Mutations in an antibody Fv modelled against a streptococcal DUF551 protein

A tyrosine in a loop between two strands marks the binding site on the DUF551 domain-containing protein from Streptococcus. Around it lie hydrophobic side chains on one side and acidic ones on the other. All structures and binding outcomes described here come from computation, not measurement.

Target sequence (possibly a single domain): MKWNKLTKRTLTDEEKELYPNCDFMWDGNTPDIGERVLVFSYGEVEVDTWEDFGANGVGFENYDDEVIYWMSLPGSPVEELE

Starting Fv: VH: QVQLVQSGAEVKKPGSSVKVSCKASGGSISFSRVSWVRQAPGQGLEWMGWIFPLDDVTNYAQKFQGRVIITADESSNTAYMELNSLKSEDTAVYYCAKETWFYTIIDGGIDIEYEVIWGQGTMVTVSS VL: DIVLTQTPLSLPVSLGDQASISCRSSQSSPQSKPRPSYHWYLQKPGQSPKLLIYKLSNRASGVPDRFSGSGSGTDFTLKISRVEAEDLGVYFCSQSYKGLTETFGAGTKLELK

In silico complex, binder last:
Amino acid sequence: MKWNKLTKRTLTDEEKELYPNCDFMWDGNTPDIGERVLVFSYGEVEVDTWEDFGANGVGFENYDDEVIYWMSLPGSPVEELE
Amino acid sequence: QVQLVQSGAEVKKPGSSVKVSCKASGGSISFSRVSWVRQAPGQGLEWMGWIFPLDDVTNYAQKFQGRVIITADESSNTAYMELNSLKSEDTAVYYCAKETWFYTIIDGGIDIEYEVIWGQGTMVTVSS
Amino acid sequence: DIVLTQTPLSLPVSLGDQASISCRSSQSSPQSKPRPSYHWYLQKPGQSPKLLIYKLSNRASGVPDRFSGSGSGTDFTLKISRVEAEDLGVYFCSQSYKGLTETFGAGTKLELK
């Protein structure tokens, strides 16, 4: 199984307009909006959802640590097409 | 089968420092949190902080910020806790705990389990 | 800062009794994300603590089914359906908040009458 590593980066000027209440964006290969995935965050493993929170940014519902890993769940639309 | 073995008891003078080691066997510390928790005589448990060795990330309880240093050496599978500027109220048993989350892919989903393995504790006595 | 309040602090029992220990978190909103994780530990005399229940209601490996956990909001409970001699010791609740901090309750001593 392959974990995707995400880290935080500063916003672009365009992103600052889209996400006025957020001071970072995720750098790396991200899940799709609404996708449920397996998350590994500072040793904790849990299923979480990648969401668009509007002005508050884009990211996981329950995790916003500086470094997060994720992988697709079995049976997701993306995995089944593979 | 995972075991944590801590370094031996220490007697220290006020103002000095102590560094306690915590060696893991039967499982790697790299993908786990290693927490340090102390217990003064007759008292409860007090969390001091943790390290996540994979990313070399530490987090300390506010009470110990500036006095505690938690490190890990992945090659020796050992975590360390150093407490500086010791006072008599730092007399306690110091524990390390390895917190690990496991997952298993099963029919129709993921099964997630949590394991916490504690070291045997290290008595640190601070007296003049 | 988060405070966990355990009740009672001392629980005298006879073997075979049902026992119940409560824990309340001072967190003002249980709906804040990330949600906290709640755990229970047992420390027998002269031993290191041992995980009993994690994330409110999940028994750790090797923990007998006479132990159960439950909770709602900021209140959570550990129950022992029939106390055995090996269950005696001090029980601690804990809360992990945002995955960053951990707090322990003051402990409940389960002891023979």
């Amino acid at each position: 199984m392959k974990w995707n590593k995400l880290t935080k980066r500063t916003l672009t000027d365009e992103e600052k307009e889209l996400y006025p209440n957020c001071d970072f964006m995720w750098d790396g290969n991200t899940p799709d909006i609404g996708e449920r995935v397996l998350v590994f965050s500072y040793g904790e493993v849990e299923v979480d959802t990648w969401e668009d929170f509007g002005a508050n940014g884009v990211g996981f519902e329950n995790y916003d640590d500086e470094v997060i890993y994720w992988m697709s769940l079995p049976g997701s639309p993306v995995e089944e097409l593979e | 089968q995972v075991q944590l073995v801590q370094s031996g008891a220490e007697v220290k003078k006020p103002g000095s420092s102590v560094k306690v080691s915590c060696k893991a066997s039967g499982g790697s510390i790299s993908f786990s949190r290693v927490s340090w928790v102390r217990q003064a005589p007759g008292q409860g448990l007090e969390w001091m902080g943790w390290i996540f060795p994979l990313d070399d990330v530490t987090n300390y309880a506010q009470k110990f910020q500036g006095r505690v240093i938690i490190t890990a050496d992945e090659s020796s599978n050992t975590a360390y806790m150093e407490l500086n500027s010791l006072k008599s109220e730092d007399t306690a048993v110091y524990y390390c705990a390895k917190e690990t989350w496991f997952y298993t892919i099963i029919d129709g989903g993921i099964d997630i389990e949590y394991e916490v393995i504690w070291g045997q504790g290290t008595m640190v006595t601070v007296s003049s | 800062d988060i405070v966990l309040t355990q009740t009672p602090l001392s629980l005298p029992v006879s073997l075979g009794d049902q026992a119940s220990i409560s824990c309340r978190s001072s967190q003002s909103s249980p709906q804040s994300k990330p949600r906290p994780s709640y755990h229970w530990y047992l420390q027998k005399p002269g031993q290191s603590p041992k995980l009993l229940i994690y994330k409110l209601s999940n028994r750790a490996s090797g923990v007998p089914d006479r132990f159960s956990g439950s909770g709602s909001g900021t209140d959570f409970t550990l129950k022992i359906s029939r106390v055995e001699a090996e269950d005696l010791g001090v029980y601690f609740c804990s809360q992990s908040y945002k995955g960053l901090t951990e707090t322990f309750g003051a402990g409940t001593k389960l002891e023979l009458k």

Numbering is sequential along each chain. Binder residues are labelled heavy or light, and unlabelled residues belong to the target. Initially, heavy W50, F52 and V57 surround the loop tyrosine, Y42, while heavy R33 hydrogen-bonds to its backbone. CDR-H3 reaches across to W3, L38, V45 and L73, and the light chain faces E44, E46, E61 and N62. Each mutant is made from, and compared with, the best design so far, called the incumbent.

(1) Heavy F31N/Y103Q. Predicted outcome: a large loss of affinity. In the incumbent, heavy F31 in CDR-H1 rests on F40, and heavy Y103 in CDR-H3 lies against W3 and L38. The mutant cannot be placed with confidence. Polar amides are probably poor substitutes for rings on these hydrophobic surfaces, although the two mutations cannot be judged separately.

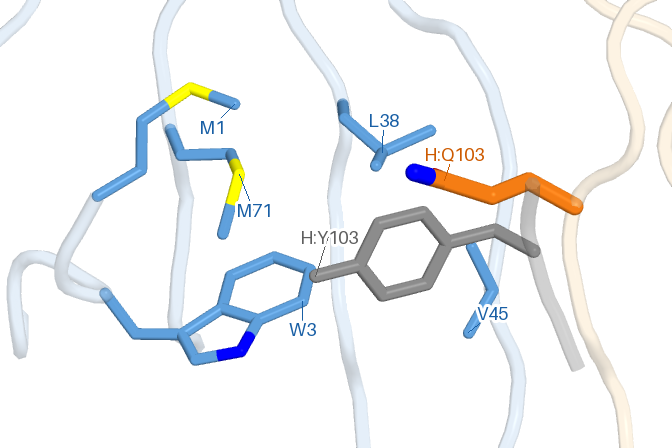
Heavy Y103Q near target W3, L38, V45 and M71, with the old side chain gray, the new one orange and target residues blue. Each close-up shows one of several predicted models, with close polar atoms joined by dashes; the text counts only contacts that most of the models share.

(2) Heavy F31Y/W50G with light K33F leaves the predicted hold on the target looser. Heavy Y31 only grazes F40 and G43, and glycine gives up the packing of heavy W50, in CDR-H2, on Y42. In CDR-L1, light F33 keeps the lysine's contact with E61 and adds N62. Light K98 gains a salt bridge to D64 and light L100 reaches Y42, but these apparently fail to offset the lost aromatic packing.

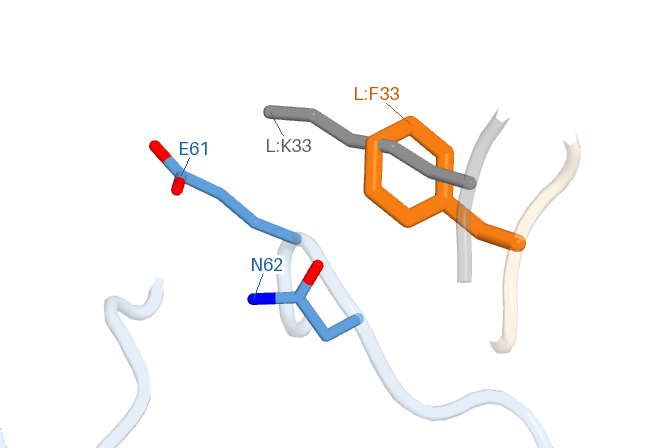
Light K33F beside target E61 and N62.

(3) Heavy W50S/D55S with light P34D is predicted to make the Fv bind far worse. No reliable pose emerges. The serines replace heavy W50, which covers Y42, and heavy D55, which lies against V67 and Y69 and hydrogen-bonds to the latter. Light P34, next to N62, becomes an acid in an already acidic neighbourhood. Lost packing, a lost hydrogen bond and repulsion could each contribute.

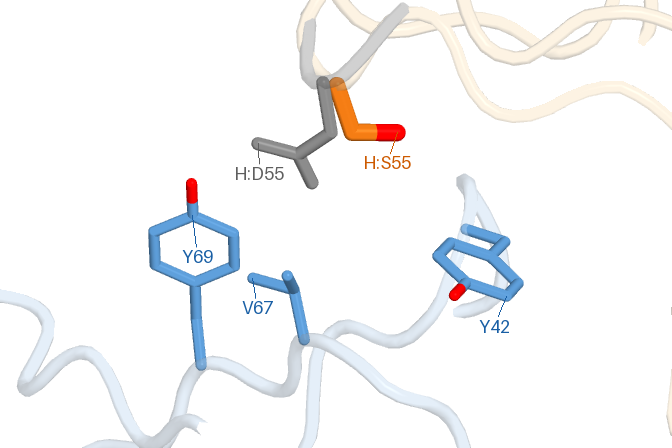
Heavy D55S laid onto the earlier design's pose, with target Y42, V67 and Y69.

(4) Compared with the incumbent, the Fv carrying heavy L54F shows essentially no change in predicted affinity. Leucine and phenylalanine both sit against Y69 from CDR-H2. The ring finds no further partner, which suggests that either hydrophobic side chain suffices. Leucine is retained.

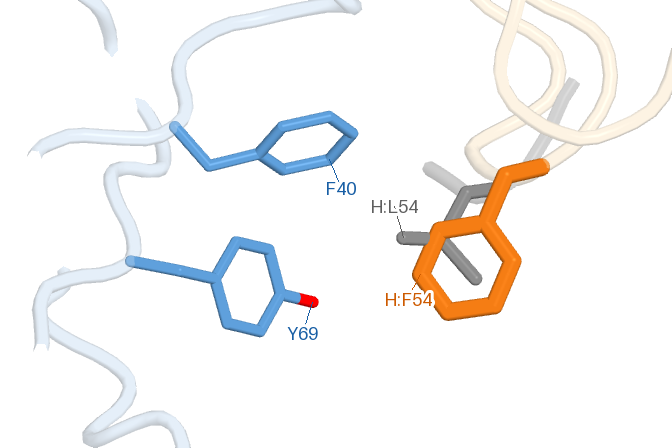
Heavy L54F with target F40 and Y69.

(5) Light K33R. Predicted outcome: affinity about unchanged. Arginine preserves the positive charge and the contact with E61, while also reaching F53 and hydrogen-bonding to the F60 backbone. The added contacts bring no evident benefit, for reasons the model does not reveal, and lysine stays.

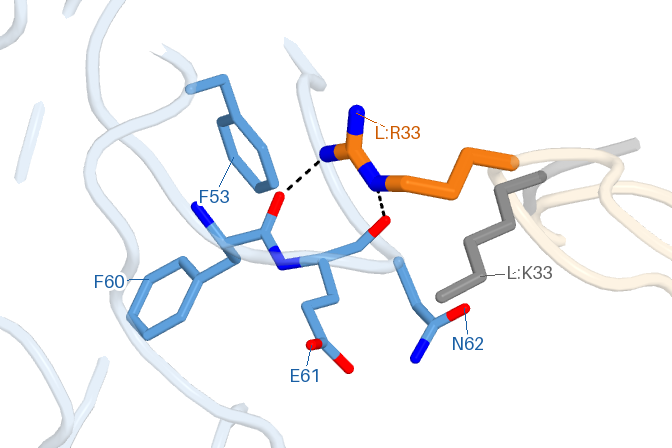
Light K33R among target F53, F60, E61 and N62.

(6) Heavy D55E with light R35K/K98P tightens the modelled hold on the target. Heavy E55 keeps the aspartate's interactions with V67 and Y69 and, being one methylene longer, also forms a salt bridge with K5. Light K35 settles against N62, which the arginine only brushed. In CDR-L3, light P98 lies on E44 and Y63, whereas the lysine merely skimmed D65. Hydrogen bonds also appear from light K33 to the F60 backbone and from light S37 to E44. The gain cannot be assigned to one mutation, and all three pass into the new incumbent.

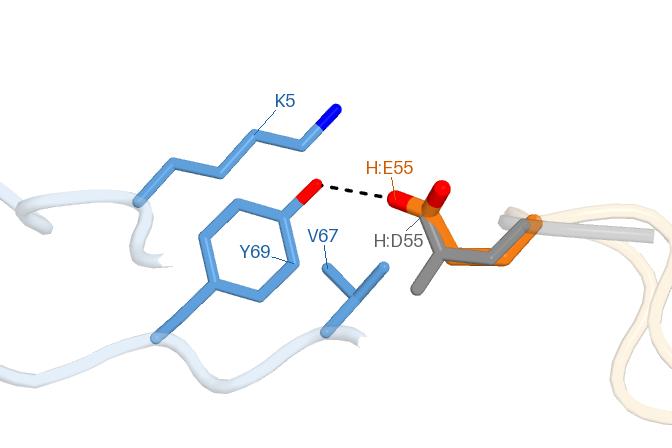
Heavy D55E with target K5, V67 and Y69.

(7) Heavy F31E/E55R/W101L makes the Fv a much poorer binder in the prediction, with no dependable pose. A carboxylate replaces the ring that meets F40, and a positive charge replaces the acidic partner of K5. Leucine offers less surface than heavy W101, which spans G43, E44 and V45 from CDR-H3. Each change is a plausible mismatch, but their shares are unknown.

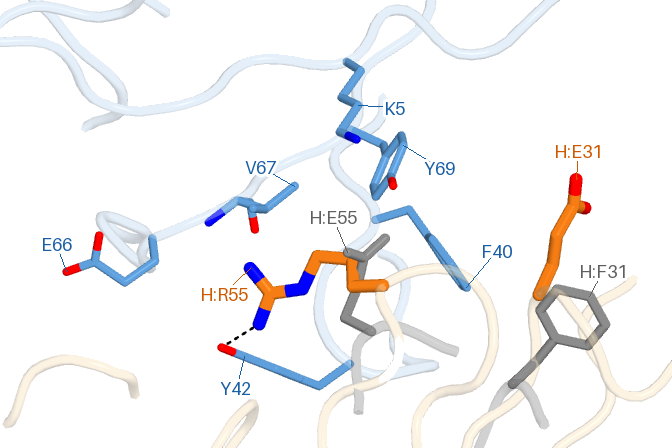
Heavy E55R and F31E near target K5, F40, Y42, V67 and Y69.

(8) Relative to the incumbent, heavy F52W gives about the same computed affinity. Tryptophan keeps the phenylalanine's contacts with F40, Y42 and G43 and extends to S41 and Y69. Heavy R33 trades its hydrogen bond to the Y42 backbone for a salt bridge with E44, and heavy L54 reaches F40. However, heavy W101 leaves G43, and light S37 loses its hydrogen bond to E44. Gains and losses seem to cancel, and phenylalanine remains.

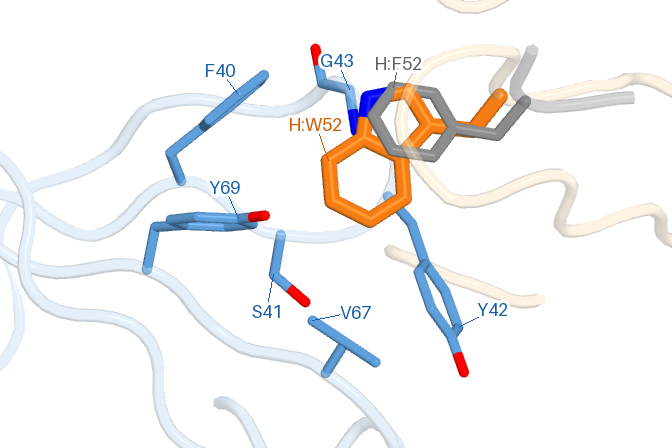
Heavy F52W with target F40, S41, Y42, G43 and Y69.

(9) Heavy R33H with light G99Y. Predicted outcome: a large drop in affinity. The complex is too uncertain for new contacts to be read. Histidine may be too short to reproduce the hydrogen bond from heavy R33 to the Y42 backbone. Light G99 lies at the fringe of Y42 and D65, where a tyrosine could crowd the target or distort CDR-L3. Either might account for the loss.

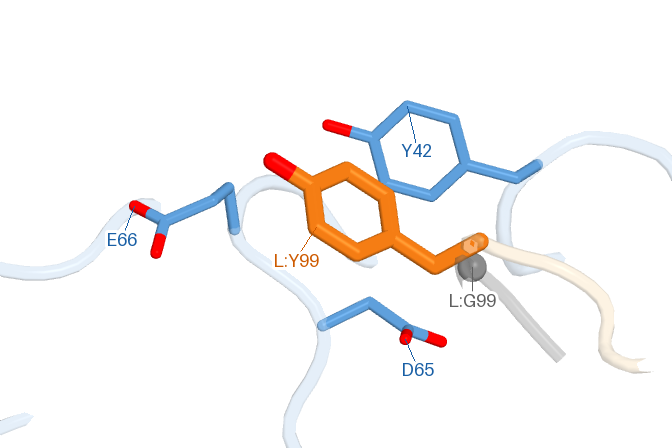
Light G99Y near target Y42, D65 and E66.

(10) Heavy F52Q with light K33E/S37G loosens the predicted grip. Heavy Q52 still meets Y42 and G43 but not F40, which heavy L54 now touches. Light K33 had hydrogen-bonded to the F60 backbone and lain against E61, N62 and D64; glutamate barely reaches N62, plausibly repelled by the nearby acids. Light G37 cannot make the serine's hydrogen bond to E44. Light K55 also loses its salt bridge to E44, and CDR-H3 loses contacts with G43 and V45, so both chains are affected.

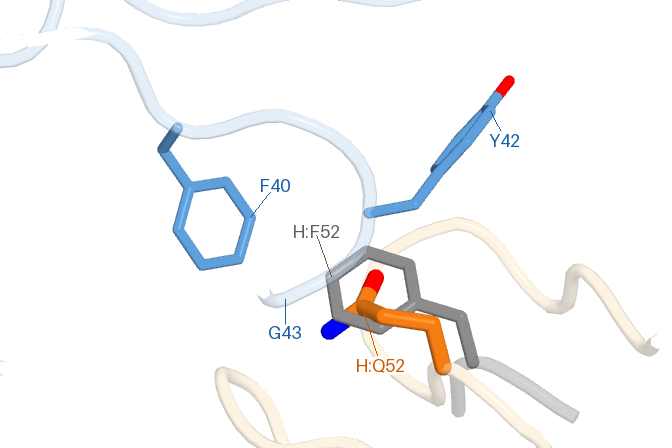
Heavy F52Q against target F40, Y42 and G43.

(11) With heavy F52S/Y103N, the Fv is expected to bind far worse, and its position on the target is unresolved. Small polar residues replace the ring on F40, Y42 and G43 and the ring on W3, L38, V45 and M71. As in mutant 1, removing two aromatic contacts together probably leaves too little hydrophobic surface to anchor the heavy chain.

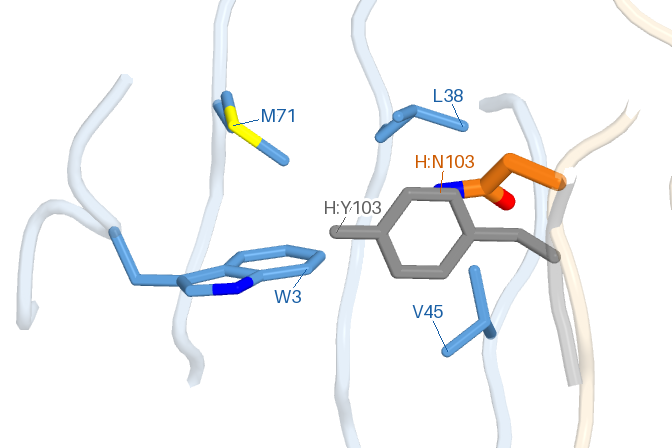
Heavy Y103N near target W3, L38, V45 and M71.

(12) Against the incumbent, light P34T shows no appreciable change in modelled affinity. Threonine, like proline, makes only glancing contact with N62 and D64, so neither short side chain appears to contribute much. Elsewhere, heavy E55 loses its packing on Y69. The mutation is not kept.

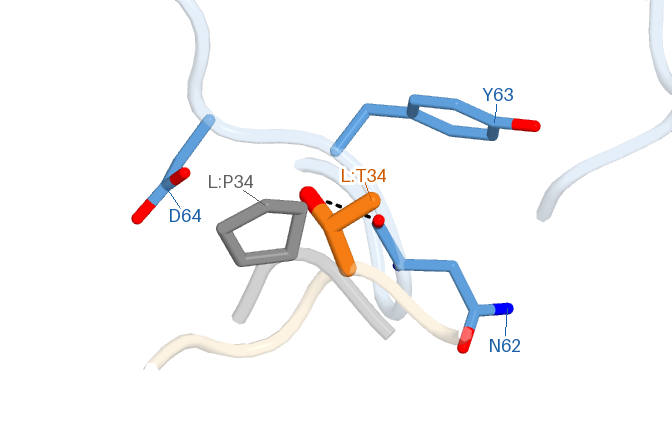
Light P34T beside target N62, Y63 and D64.

(13) Heavy F52Y. Predicted outcome: a loss of affinity. Tyrosine still meets F40 and Y42 but no longer G43. Heavy F31 comes away from F40 and heavy Y103 from V45, while light P98 gains S41. Since the larger tryptophan is tolerated, bulk alone is an unlikely cause. More probably, the hydroxyl at the ring's tip is poorly accommodated and shifts the neighbouring packing.

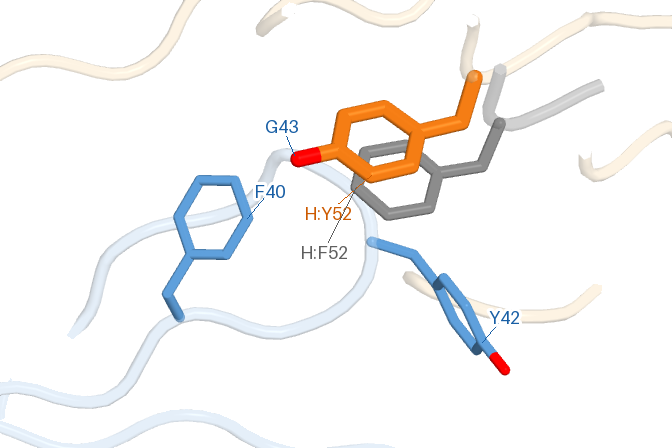
Heavy F52Y with target F40, Y42 and G43.

(14) Heavy I110V with light S37K leaves the computed hold tighter. In CDR-H3, the smaller valine keeps L73 and exchanges P74 for L38. In CDR-L1, lysine lies against E44 in place of the serine's hydrogen bond, while light K55 loses its salt bridge to E44 and heavy W101 its contact with G43. A better hydrophobic fit or the added positive charge may be responsible, though the contacts do not settle the matter. Both mutations enter the incumbent.

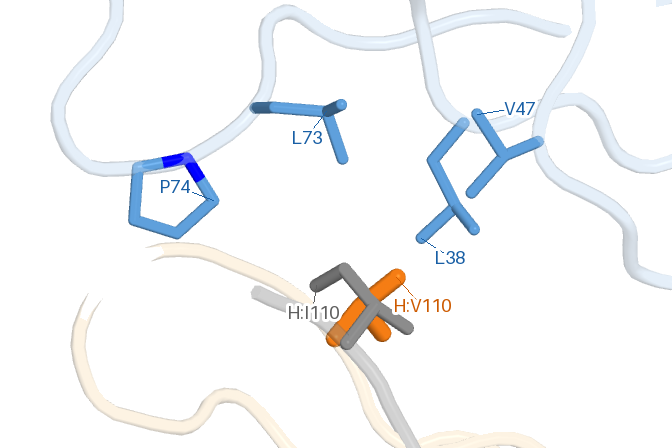
Heavy I110V among target L38, V47, L73 and P74.

(15) Light P34R is predicted to make the Fv bind better. Where proline scarcely touched N62, arginine forms salt bridges with E44 and D65, hydrogen-bonds to the side chain and backbone of S41, and lies against Y63. Its own backbone, which now has the amide hydrogen that proline lacks, hydrogen-bonds to that of N62. Because threonine brought no gain, the improvement probably comes from length and positive charge rather than simply from removing proline. The mutation is kept.

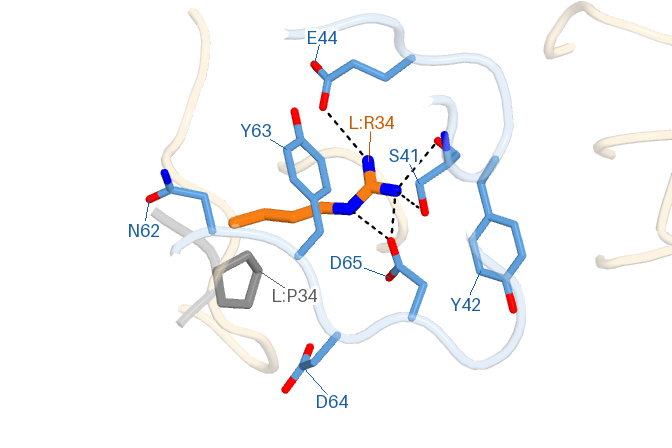
Light P34R with target S41, E44, N62, Y63 and D65.

Mutant 15 is the best design overall, carrying heavy D55E/I110V and light P34R/R35K/S37K/K98P. Its predicted binding is far better than that of the starting Fv, although confidence in the modelled interface is only moderate.

Final Fv: VH: QVQLVQSGAEVKKPGSSVKVSCKASGGSISFSRVSWVRQAPGQGLEWMGWIFPLEDVTNYAQKFQGRVIITADESSNTAYMELNSLKSEDTAVYYCAKETWFYTIIDGGVDIEYEVIWGQGTMVTVSS VL: DIVLTQTPLSLPVSLGDQASISCRSSQSSPQSKRKPKYHWYLQKPGQSPKLLIYKLSNRASGVPDRFSGSGSGTDFTLKISRVEAEDLGVYFCSQSYPGLTETFGAGTKLELK

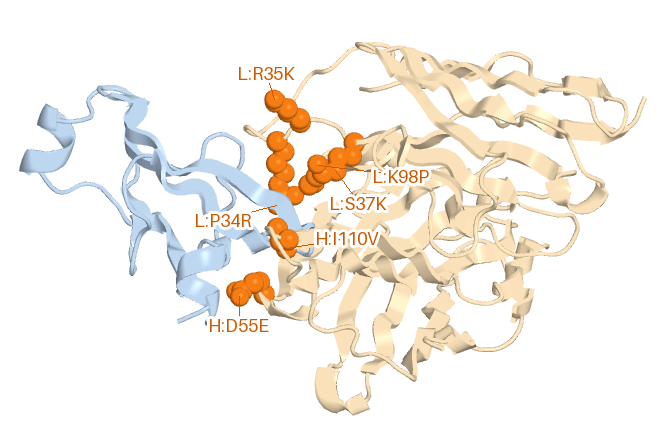
The final complex, with the target pale blue, the binder pale orange and side chains that differ from the start shown as orange spheres.

The predictions favor a heavy chain that covers the target's hydrophobic surface with rings: heavy F31 on F40, heavy W50 on Y42, phenylalanine or tryptophan at heavy 52, heavy W101 on E44 and V45, and heavy Y103 on W3 and L38. The best design also keeps heavy R33 on the Y42 backbone, a hydrophobic residue at heavy 54, glutamate at heavy 55 facing K5 and Y69, and valine at heavy 110 against L38 and L73.

On the acidic side, the predictions favor long, positively charged light-chain residues. The clearest case is light R34, bridging E44 and D65. It is accompanied by light K33 at the F60 backbone, light K37 paired with E44 and light K55 paired with E46, with light P98 also resting on E44.

Tyrosine at heavy 52 is disfavored on its own. The other cautions rest on combined mutants: avoid small or polar replacements for the heavy-chain rings, acids at light 33 or 34, arginine at heavy 55, and histidine at heavy 33 together with tyrosine at light 99.